Client: The target is a bacterial cobaltochelatase: MPFTIISPTPGPTTKELILELILTHPEGITVKSLSDRLNRPVSMINYCLKDLKNSNFIQAKLNPDHKQLIYYPVSSFTGIQYHSSIPLGK
The starting antibody Fv is: VH: QVQLVQSGAEVKKPGASVKVSCKASGYTFTRYPINWMRQAPGQGLEWMGWIDPETGKTKYADKFQGRVTFTLDTSISTAYMELSRLRSDDTAVYYCARGLTESNLSFGYWGQGTLVTVSS VL: DVVMTQSPLSLPVTLGQPASISCRSSQSFNEFLDRLLLHWYLQKPGQSPQLLIYKASNRASGVPDRFSGSGSGTDFTLKISRVEAEDVGVYYCMQFVNGRATFGQGTKLEIK

Computed backbone of the complex, before any changes:
């Protein structure tokens, strides 16, 4: 049984951790990376991402090979214009 | 228990390079970025950048772009910071730090610091 | 891009008295994000910095409840209700924005 370590004190929810990770990665982050880092199921990650996107905190762009979405902070937060055909910054 | 243990003090001449190590233990190394800070004598904290062990991606503060390089050896859970073309004003204590959580927003765990002295 | 400005830079305090340190960010996004991104550190003499307050108001593990953080927008405050000798050191605010961390200049707290 995979286990997820959930803080017993007032720590961030999965949605908060995802948002915080995306905010610290203006170059973009994938669902796989979020799932691996947080040790949480992809289904939970996707649910949180949908909610964050609908709340206008994050945006998604397809990578050039069309295999997966890359998640970024919204441009109004960073001032960065994100395009799926432009190489991600380092 | 989370620990970050840094390499020992260094004395360098101007123009040389220095490489400081930061060995991590007590957690899954690849889940947490490593941040680097420095502090010149009598001065405040200065962020130099981070490296993400999962992807190898780096971010460098503009001031250090072109002179600093972050690297990893994941087999021994160790991060490295190399600063080249040293000047006397690079004399500082250098710190590595890990986020309180995976998010890297706040630095919950710090190494003990490495004094680098640049003098002729 | 972000500039963090602390006040005062030097803070002599009598033991047992309260202390207050201000931090101002040059940028504001919204109330939630501004607080999420703001943290405080204490560097005691001869030691590495340690996380004191995260997300504006949450005490890190082991931090006494005489420390509290508050604020929103661009203005944040760290308070110590009763200063003890072990509270001596330099206090830094920091904001992590757009993948970059920016520290304030530091506030040196000392017992007078």
């Amino acid at each position: 049984m995979p286990f997820t370590i959930i803080s017993p004190t007032p720590g961030p929810t999965t949605k908060e951790l995802i948002l915080e990770l995306i905010l610290t990665h203006p170059e973009g982050i994938t669902v796989k990376s979020l799932s691996d880092r947080l040790n949480r199921p992809v289904s939970m990650i996707n649910y949180c991402l949908k909610d964050l996107k609908n709340s206008n905190f994050i945006q998604a762009k397809l990578n050039p090979d069309h295999k997966q979405l890359i998640y970024y902070p919204v441009s109004s937060f960073t001032g960065i214009q994100y395009h799926s055909s432009i190489p991600l910054g380092k | 228990q989370v620990q970050l243990v840094q390499s020992g003090a260094e004395v360098k001449k101007p123009g040389a390079s220095v490489k400081v190590s930061c060995k991590a233990s007590g957690y899954t190394f690849t889940r947490y970025p490593i941040n680097w800070m420095r502090q010149a004598p009598g001065q405040g904290l200065e962020w130099m950048g981070w490296i993400d062990p999962e992807t190898g991606k780096t971010k460098y503060a503009d001031k250090f772009q072109g002179r600093v390089t972050f690297t990893l050896d994941t087999s021994i859970s160790t991060a490295y910071m190399e600063l080249s073309r040293l000047r006397s004003d690079d004399t500082a204590v250098y710190y590595c730090a890990r986020g309180l959580t995976e998010s890297n927003l706040s630095f919950g765990y710090w190494g003990q610091g490495t004094l680098v002295t640049v003098s002729s | 891009d972000v500039v963090m400005t602390q006040s005062p830079l030097s803070l002599p305090v009598t033991l047992g008295q309260p202390a207050s340190i201000s931090c101002r960010s040059s940028q504001s996004f919204n109330e939630f994000l501004d607080r999420l991104l703001l943290h405080w550190y204490l560097q005691k003499p001869g030691q590495s910095p340690q996380l004191l307050i995260y997300k504006a108001s949450n005490r890190a593990s082991g931090v006494p409840d005489r420390f509290s953080g508050s604020g929103s927008g661009t203005d944040f405050t760290l308070k110590i209700s009763r200063v003890e000798a072990e509270d001596v050191g330099v206090y830094y605010c920091m904001q992590f924005v757009n993948g970059r961390a920016t520290f304030g200049q530091g506030t040196k707290l000392e017992i007078k």

Consultant: All structures and binding effects here are computed predictions, not experimental measurements.

Client: Numbering each chain sequentially, what does heavy Ser103→Lys do?

Consultant: It underperforms the starting design in silico. Neither settles into a reliable pose, so contacts cannot explain this CDR-H3 result. The start remains the current lead.

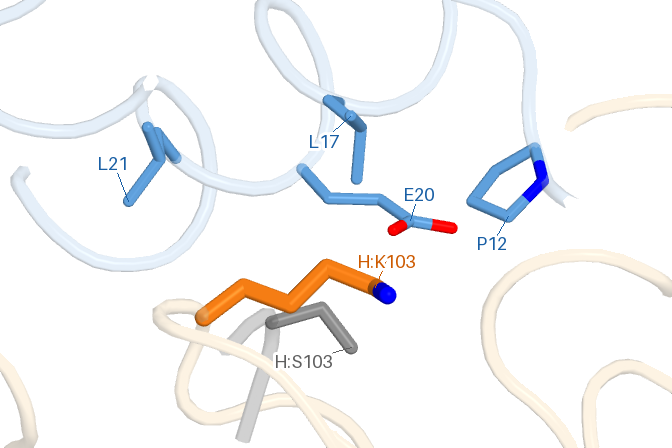
Heavy Ser103→Lys, with the old side chain gray, the new one orange, and target Leu17, Glu20 and Leu21 blue. Dashes in these pictures mark polar contacts in a single prediction; the text goes by what most predictions agree on, which may be fewer bonds.

Client: And heavy Ser103→Asn with light Gly99→Pro?

Consultant: Predicted affinity falls. The binding mode is still uncertain, and the effects of the CDR-H3 and CDR-L3 substitutions cannot be separated.

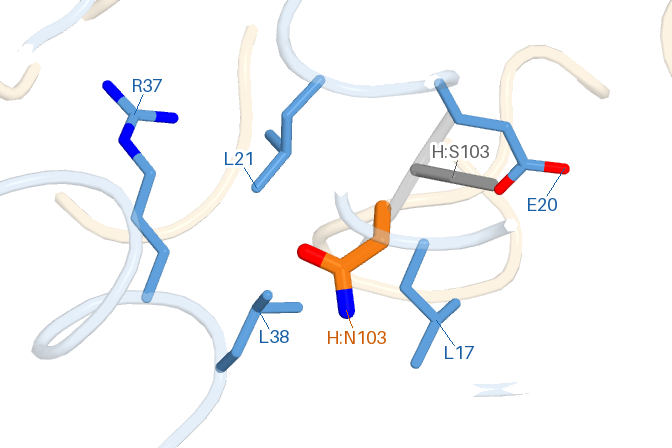
Heavy Ser103→Asn with target Leu17, Glu20 and Leu21.

Client: What about heavy Glu54→Tyr?

Consultant: This mutant outperforms the start in silico and becomes the current lead. A credible pose emerges, with the CDR-H2 tyrosine lying against target Ser33, Asp36 and Arg37 and hydrogen-bonding to Asp36. Glutamate may have been repelled by that aspartate, whereas tyrosine offers a neutral donor and a broad ring to cover the helix.

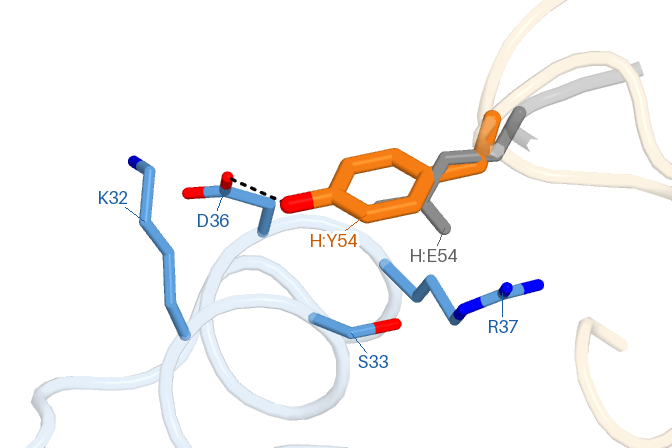
Heavy Glu54→Tyr with target Ser33, Asp36 and Arg37.

Client: How does heavy Asn104→Pro fare?

Consultant: It underperforms the current lead in silico. Asparagine only grazes target Thr24, while proline meets target Leu17, Glu20 and Leu21 in a shifted pose. Despite other new contacts, heavy Ser103 loses its hydrogen bond to target Glu20, and heavy Glu102 leaves target Leu38. Proline's rigid backbone may pull its CDR-H3 neighbors out of place.

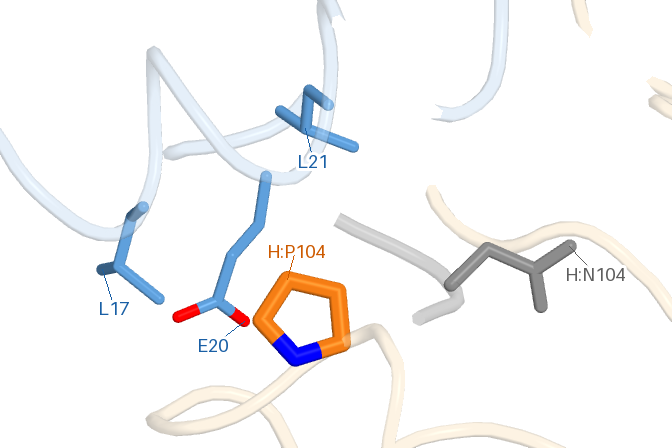
Heavy Asn104→Pro with target Leu17, Glu20 and Leu21.

Client: And heavy Ser103→Thr?

Consultant: Modelled affinity falls. Threonine keeps serine's hydrogen bond to target Glu20 and the backbone bond to target Thr24, and also reaches target Leu17. The pose moves, however, suggesting that even an extra methyl group is awkward here.

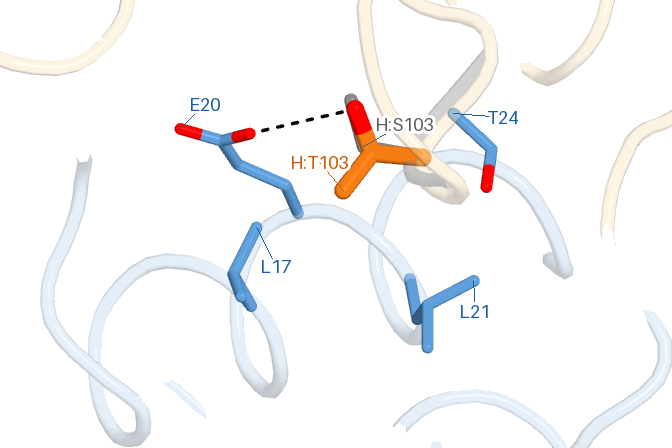
Heavy Ser103→Thr with target Leu17, Glu20 and Thr24.

Client: What happens with light Asn30→Tyr?

Consultant: Predicted affinity is about unchanged, so it is not kept. The CDR-L1 asparagine has no stable partner, while tyrosine rests against target Phe77. The binder repositions and adds contacts, including light Leu33 with target Leu23, without a net benefit.

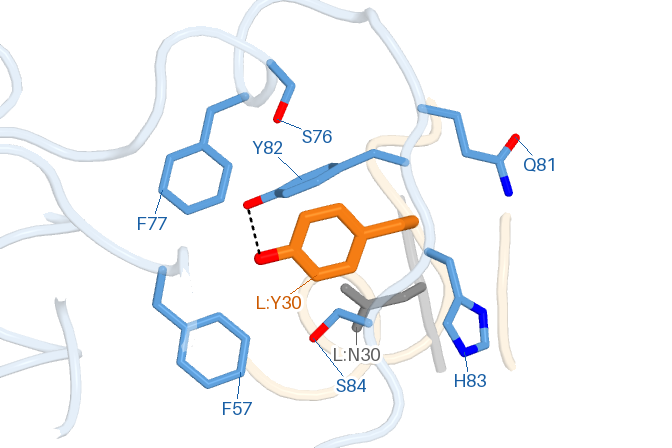
Light Asn30→Tyr with target Phe57, Phe77 and Tyr82.

Client: Light Ser28→Gly?

Consultant: It roughly ties the current lead in silico, and serine stays. Serine skims target Gln81, and glycine only brushes target Ile80, Gln81 and Tyr82, so this side chain appears to contribute little.

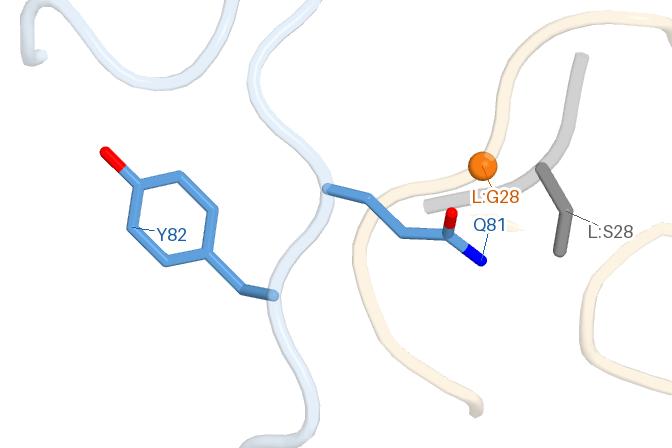
Light Ser28→Gly with target Gln81 and Tyr82.

Client: What about heavy Asp52→Thr together with heavy Asn104→Pro?

Consultant: Predicted affinity falls sharply, and no dependable pose remains. In CDR-H2, Asp52 forms a salt bridge with target Arg37, which neutral threonine cannot replace. That loss plausibly compounds the proline's earlier penalty, but no mutant isolates it.

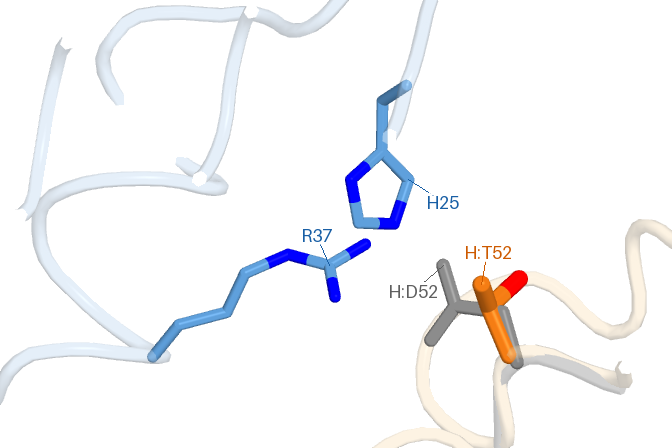
Heavy Asp52→Thr, overlaid on the earlier design's pose, with target His25 and Arg37.

Client: And heavy Tyr54→Gln?

Consultant: This one underperforms in silico. Glutamine hydrogen-bonds to target Ser33 and Arg37 but gives up tyrosine's bond to target Asp36. As the pose shifts, heavy Arg31 also loses contact with target Arg37 and Asn39. A flexible amide seems a poor replacement for the ring.

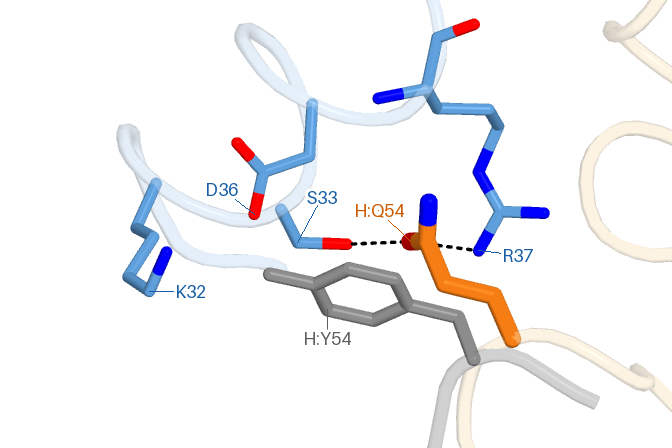
Heavy Tyr54→Gln with target Ser33, Asp36 and Arg37.

Client: What does heavy Leu105→Gln do?

Consultant: Computed affinity falls. The CDR-H3 leucine sits against target Glu20 and Thr24, while glutamine retains only Thr24. A nonpolar side chain probably covers the carbon-rich parts of those polar residues better.

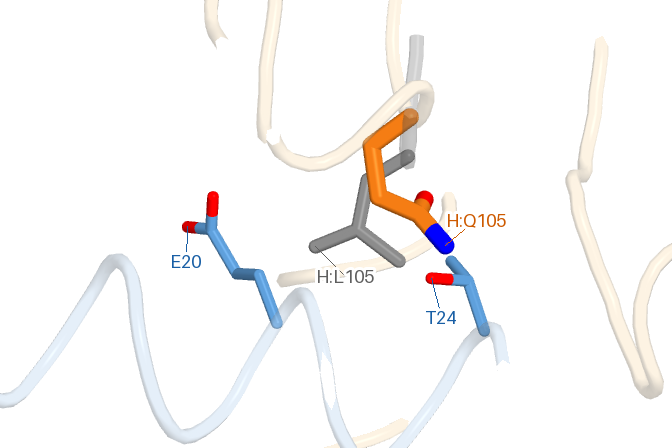
Heavy Leu105→Gln with target Glu20 and Thr24.

Client: How about light Ser28→Trp?

Consultant: Predicted affinity holds about level, and the current lead stands. Serine's contact is marginal, and tryptophan finds no lasting partner, although heavy Ser103 gains contact with target Leu21. Tolerance of both glycine and tryptophan suggests a peripheral position.

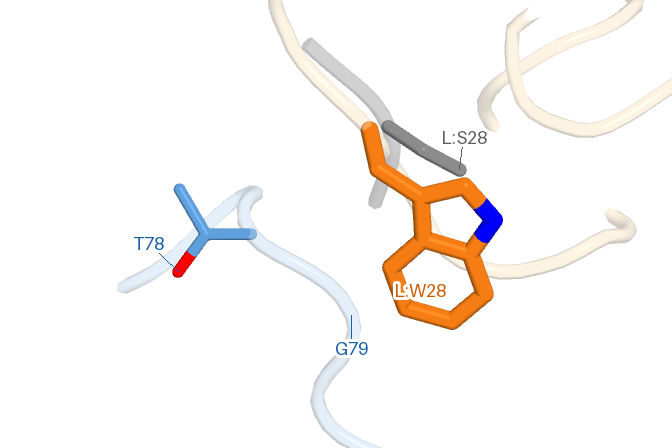
Light Ser28→Trp, with the old binder overlaid on the new pose, beside target Thr78 and Gly79.

Client: And heavy Tyr54→Glu with light Phe32→Ser?

Consultant: The pair underperforms by a wide margin in silico, and the pose becomes unreliable. It removes tyrosine's hold on target Ser33, Asp36 and Arg37, plus phenylalanine's faint contact with target Leu19. The earlier comparison of glutamate and tyrosine implicates the reversion, though the light substitution may contribute.

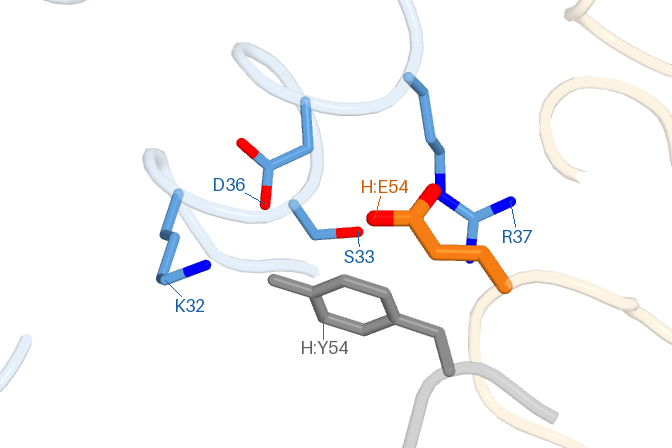
Heavy Tyr54→Glu with target Ser33, Asp36 and Arg37.

Client: Heavy Ser103→Arg?

Consultant: Modelled affinity falls steeply, with no trustworthy pose. Serine fits against target Glu20 and hydrogen-bonds to it. Arginine could in principle pair with that acid, but every larger residue tried here appears in a losing mutant, which suggests limited room.

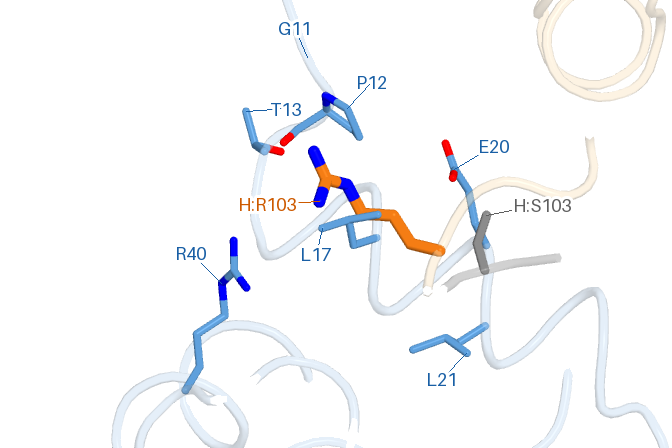
Heavy Ser103→Arg, overlaid on the earlier design's pose, with target Leu17, Glu20 and Leu21.

Client: What comes of heavy Thr55→Glu?

Consultant: It is roughly neutral in silico and is not carried forward. The CDR-H2 threonine just reaches target Arg37, and glutamate makes no persistent contact despite its complementary charge. The pose adjusts, with light Leu33 gaining target Leu23 and heavy Arg31 losing target Arg37.

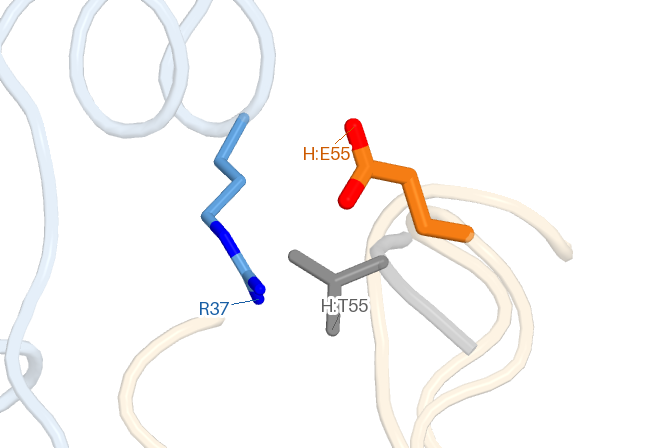
Heavy Thr55→Glu with target Arg37.

Client: And light Phe29→His?

Consultant: There is little change in predicted affinity, so phenylalanine stays. It touches target Phe77, whereas histidine touches target Ile80. In the altered pose, light Phe32 takes over target Phe77 and light Leu33 meets target Thr78, so CDR-L1 neighbors may compensate.

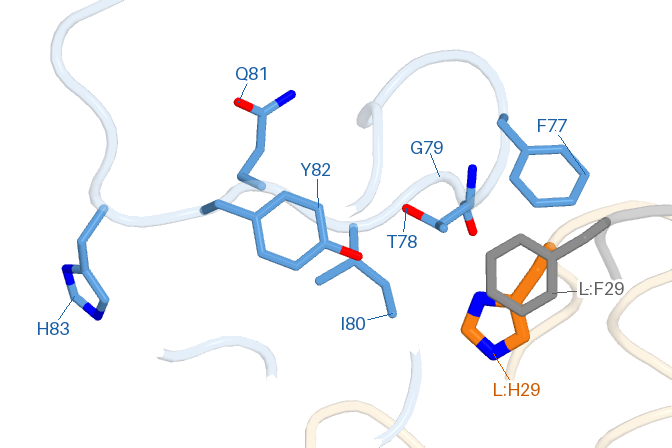
Light Phe29→His with target Phe77, Thr78 and Ile80.

Client: What about heavy Pro33→Asp with heavy Lys57→Arg?

Consultant: Predicted affinity rises, and both enter the current lead. Neither original residue engages the target steadily. Asp33 in CDR-H1 now hydrogen-bonds to target His25 and forms a salt bridge with target Arg37, while Arg57 in CDR-H2 lies against target Glu27. Heavy Tyr54 loses its contact with target Arg37. Better charge matching is a likely reason, but neither substitution can take sole credit.

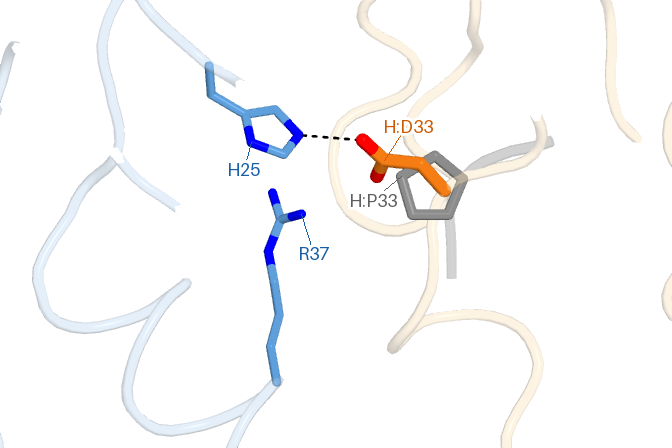
Heavy Pro33→Asp with target His25 and Arg37.

Client: And light Asp34→Ser?

Consultant: It outperforms the current lead in silico and replaces it. Neither residue at this CDR-L1 position holds a target contact. The pose shifts, parting heavy Asn104 from target Thr24 and light Phe32 from target Phe57, so the contacts do not explain the gain.

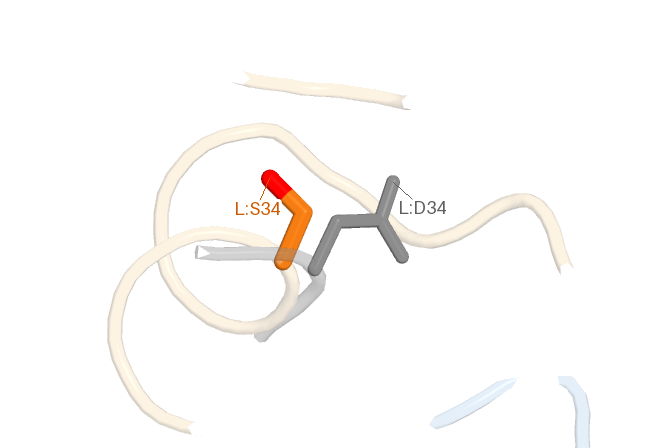
Light Asp34→Ser, with no target residue near enough to draw.

Client: Which design is best overall?

Consultant: The one carrying heavy Pro33→Asp, Glu54→Tyr and Lys57→Arg, plus light Asp34→Ser. It far outperforms the start in silico, with moderate confidence in its interface. Its sequence is: VH: QVQLVQSGAEVKKPGASVKVSCKASGYTFTRYDINWMRQAPGQGLEWMGWIDPYTGRTKYADKFQGRVTFTLDTSISTAYMELSRLRSDDTAVYYCARGLTESNLSFGYWGQGTLVTVSS VL: DVVMTQSPLSLPVTLGQPASISCRSSQSFNEFLSRLLLHWYLQKPGQSPQLLIYKASNRASGVPDRFSGSGSGTDFTLKISRVEAEDVGVYYCMQFVNGRATFGQGTKLEIK

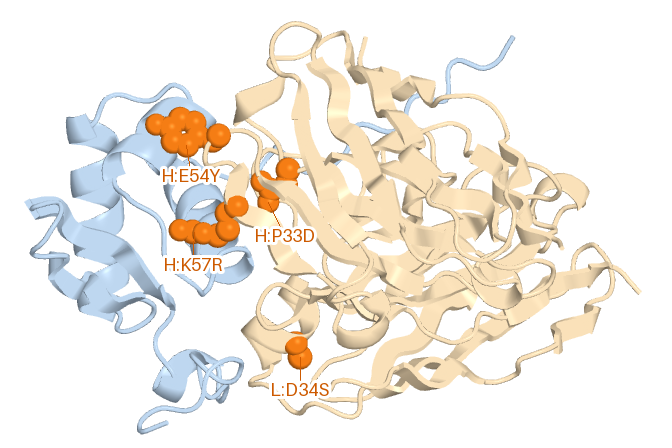
The final complex, with the target pale blue, the binder pale orange and side chains that differ from the start as orange spheres.

Client: What does this target want from a binder?

Consultant: The predictions favor acidic side chains at heavy 33 and 52 around target Arg37, and tyrosine at heavy 54 against target Ser33 and Asp36. Nearby, heavy Trp50 covers target His25, heavy Arg57 now hydrogen-bonds to the backbone of target Gly28, and heavy Lys59 pairs with target Glu27.

At target Glu20 and Thr24, they favor a small serine at heavy 103 and a nonpolar leucine at heavy 105, with light Lys55 supplying a salt bridge to Glu20. Light Phe29, Phe32 and Leu33 cover the hydrophobic patch of target Leu19, Leu23, Phe77 and Ile80. Light 28, 29 and 30 tolerate the substitutions tried, and light 34 does better with serine than aspartate.

They argue against larger residues at heavy 103, proline at heavy 104, glutamine at heavy 105, and glutamate or glutamine at heavy 54. Extra contacts alone do not raise predicted affinity, particularly when they displace existing ones.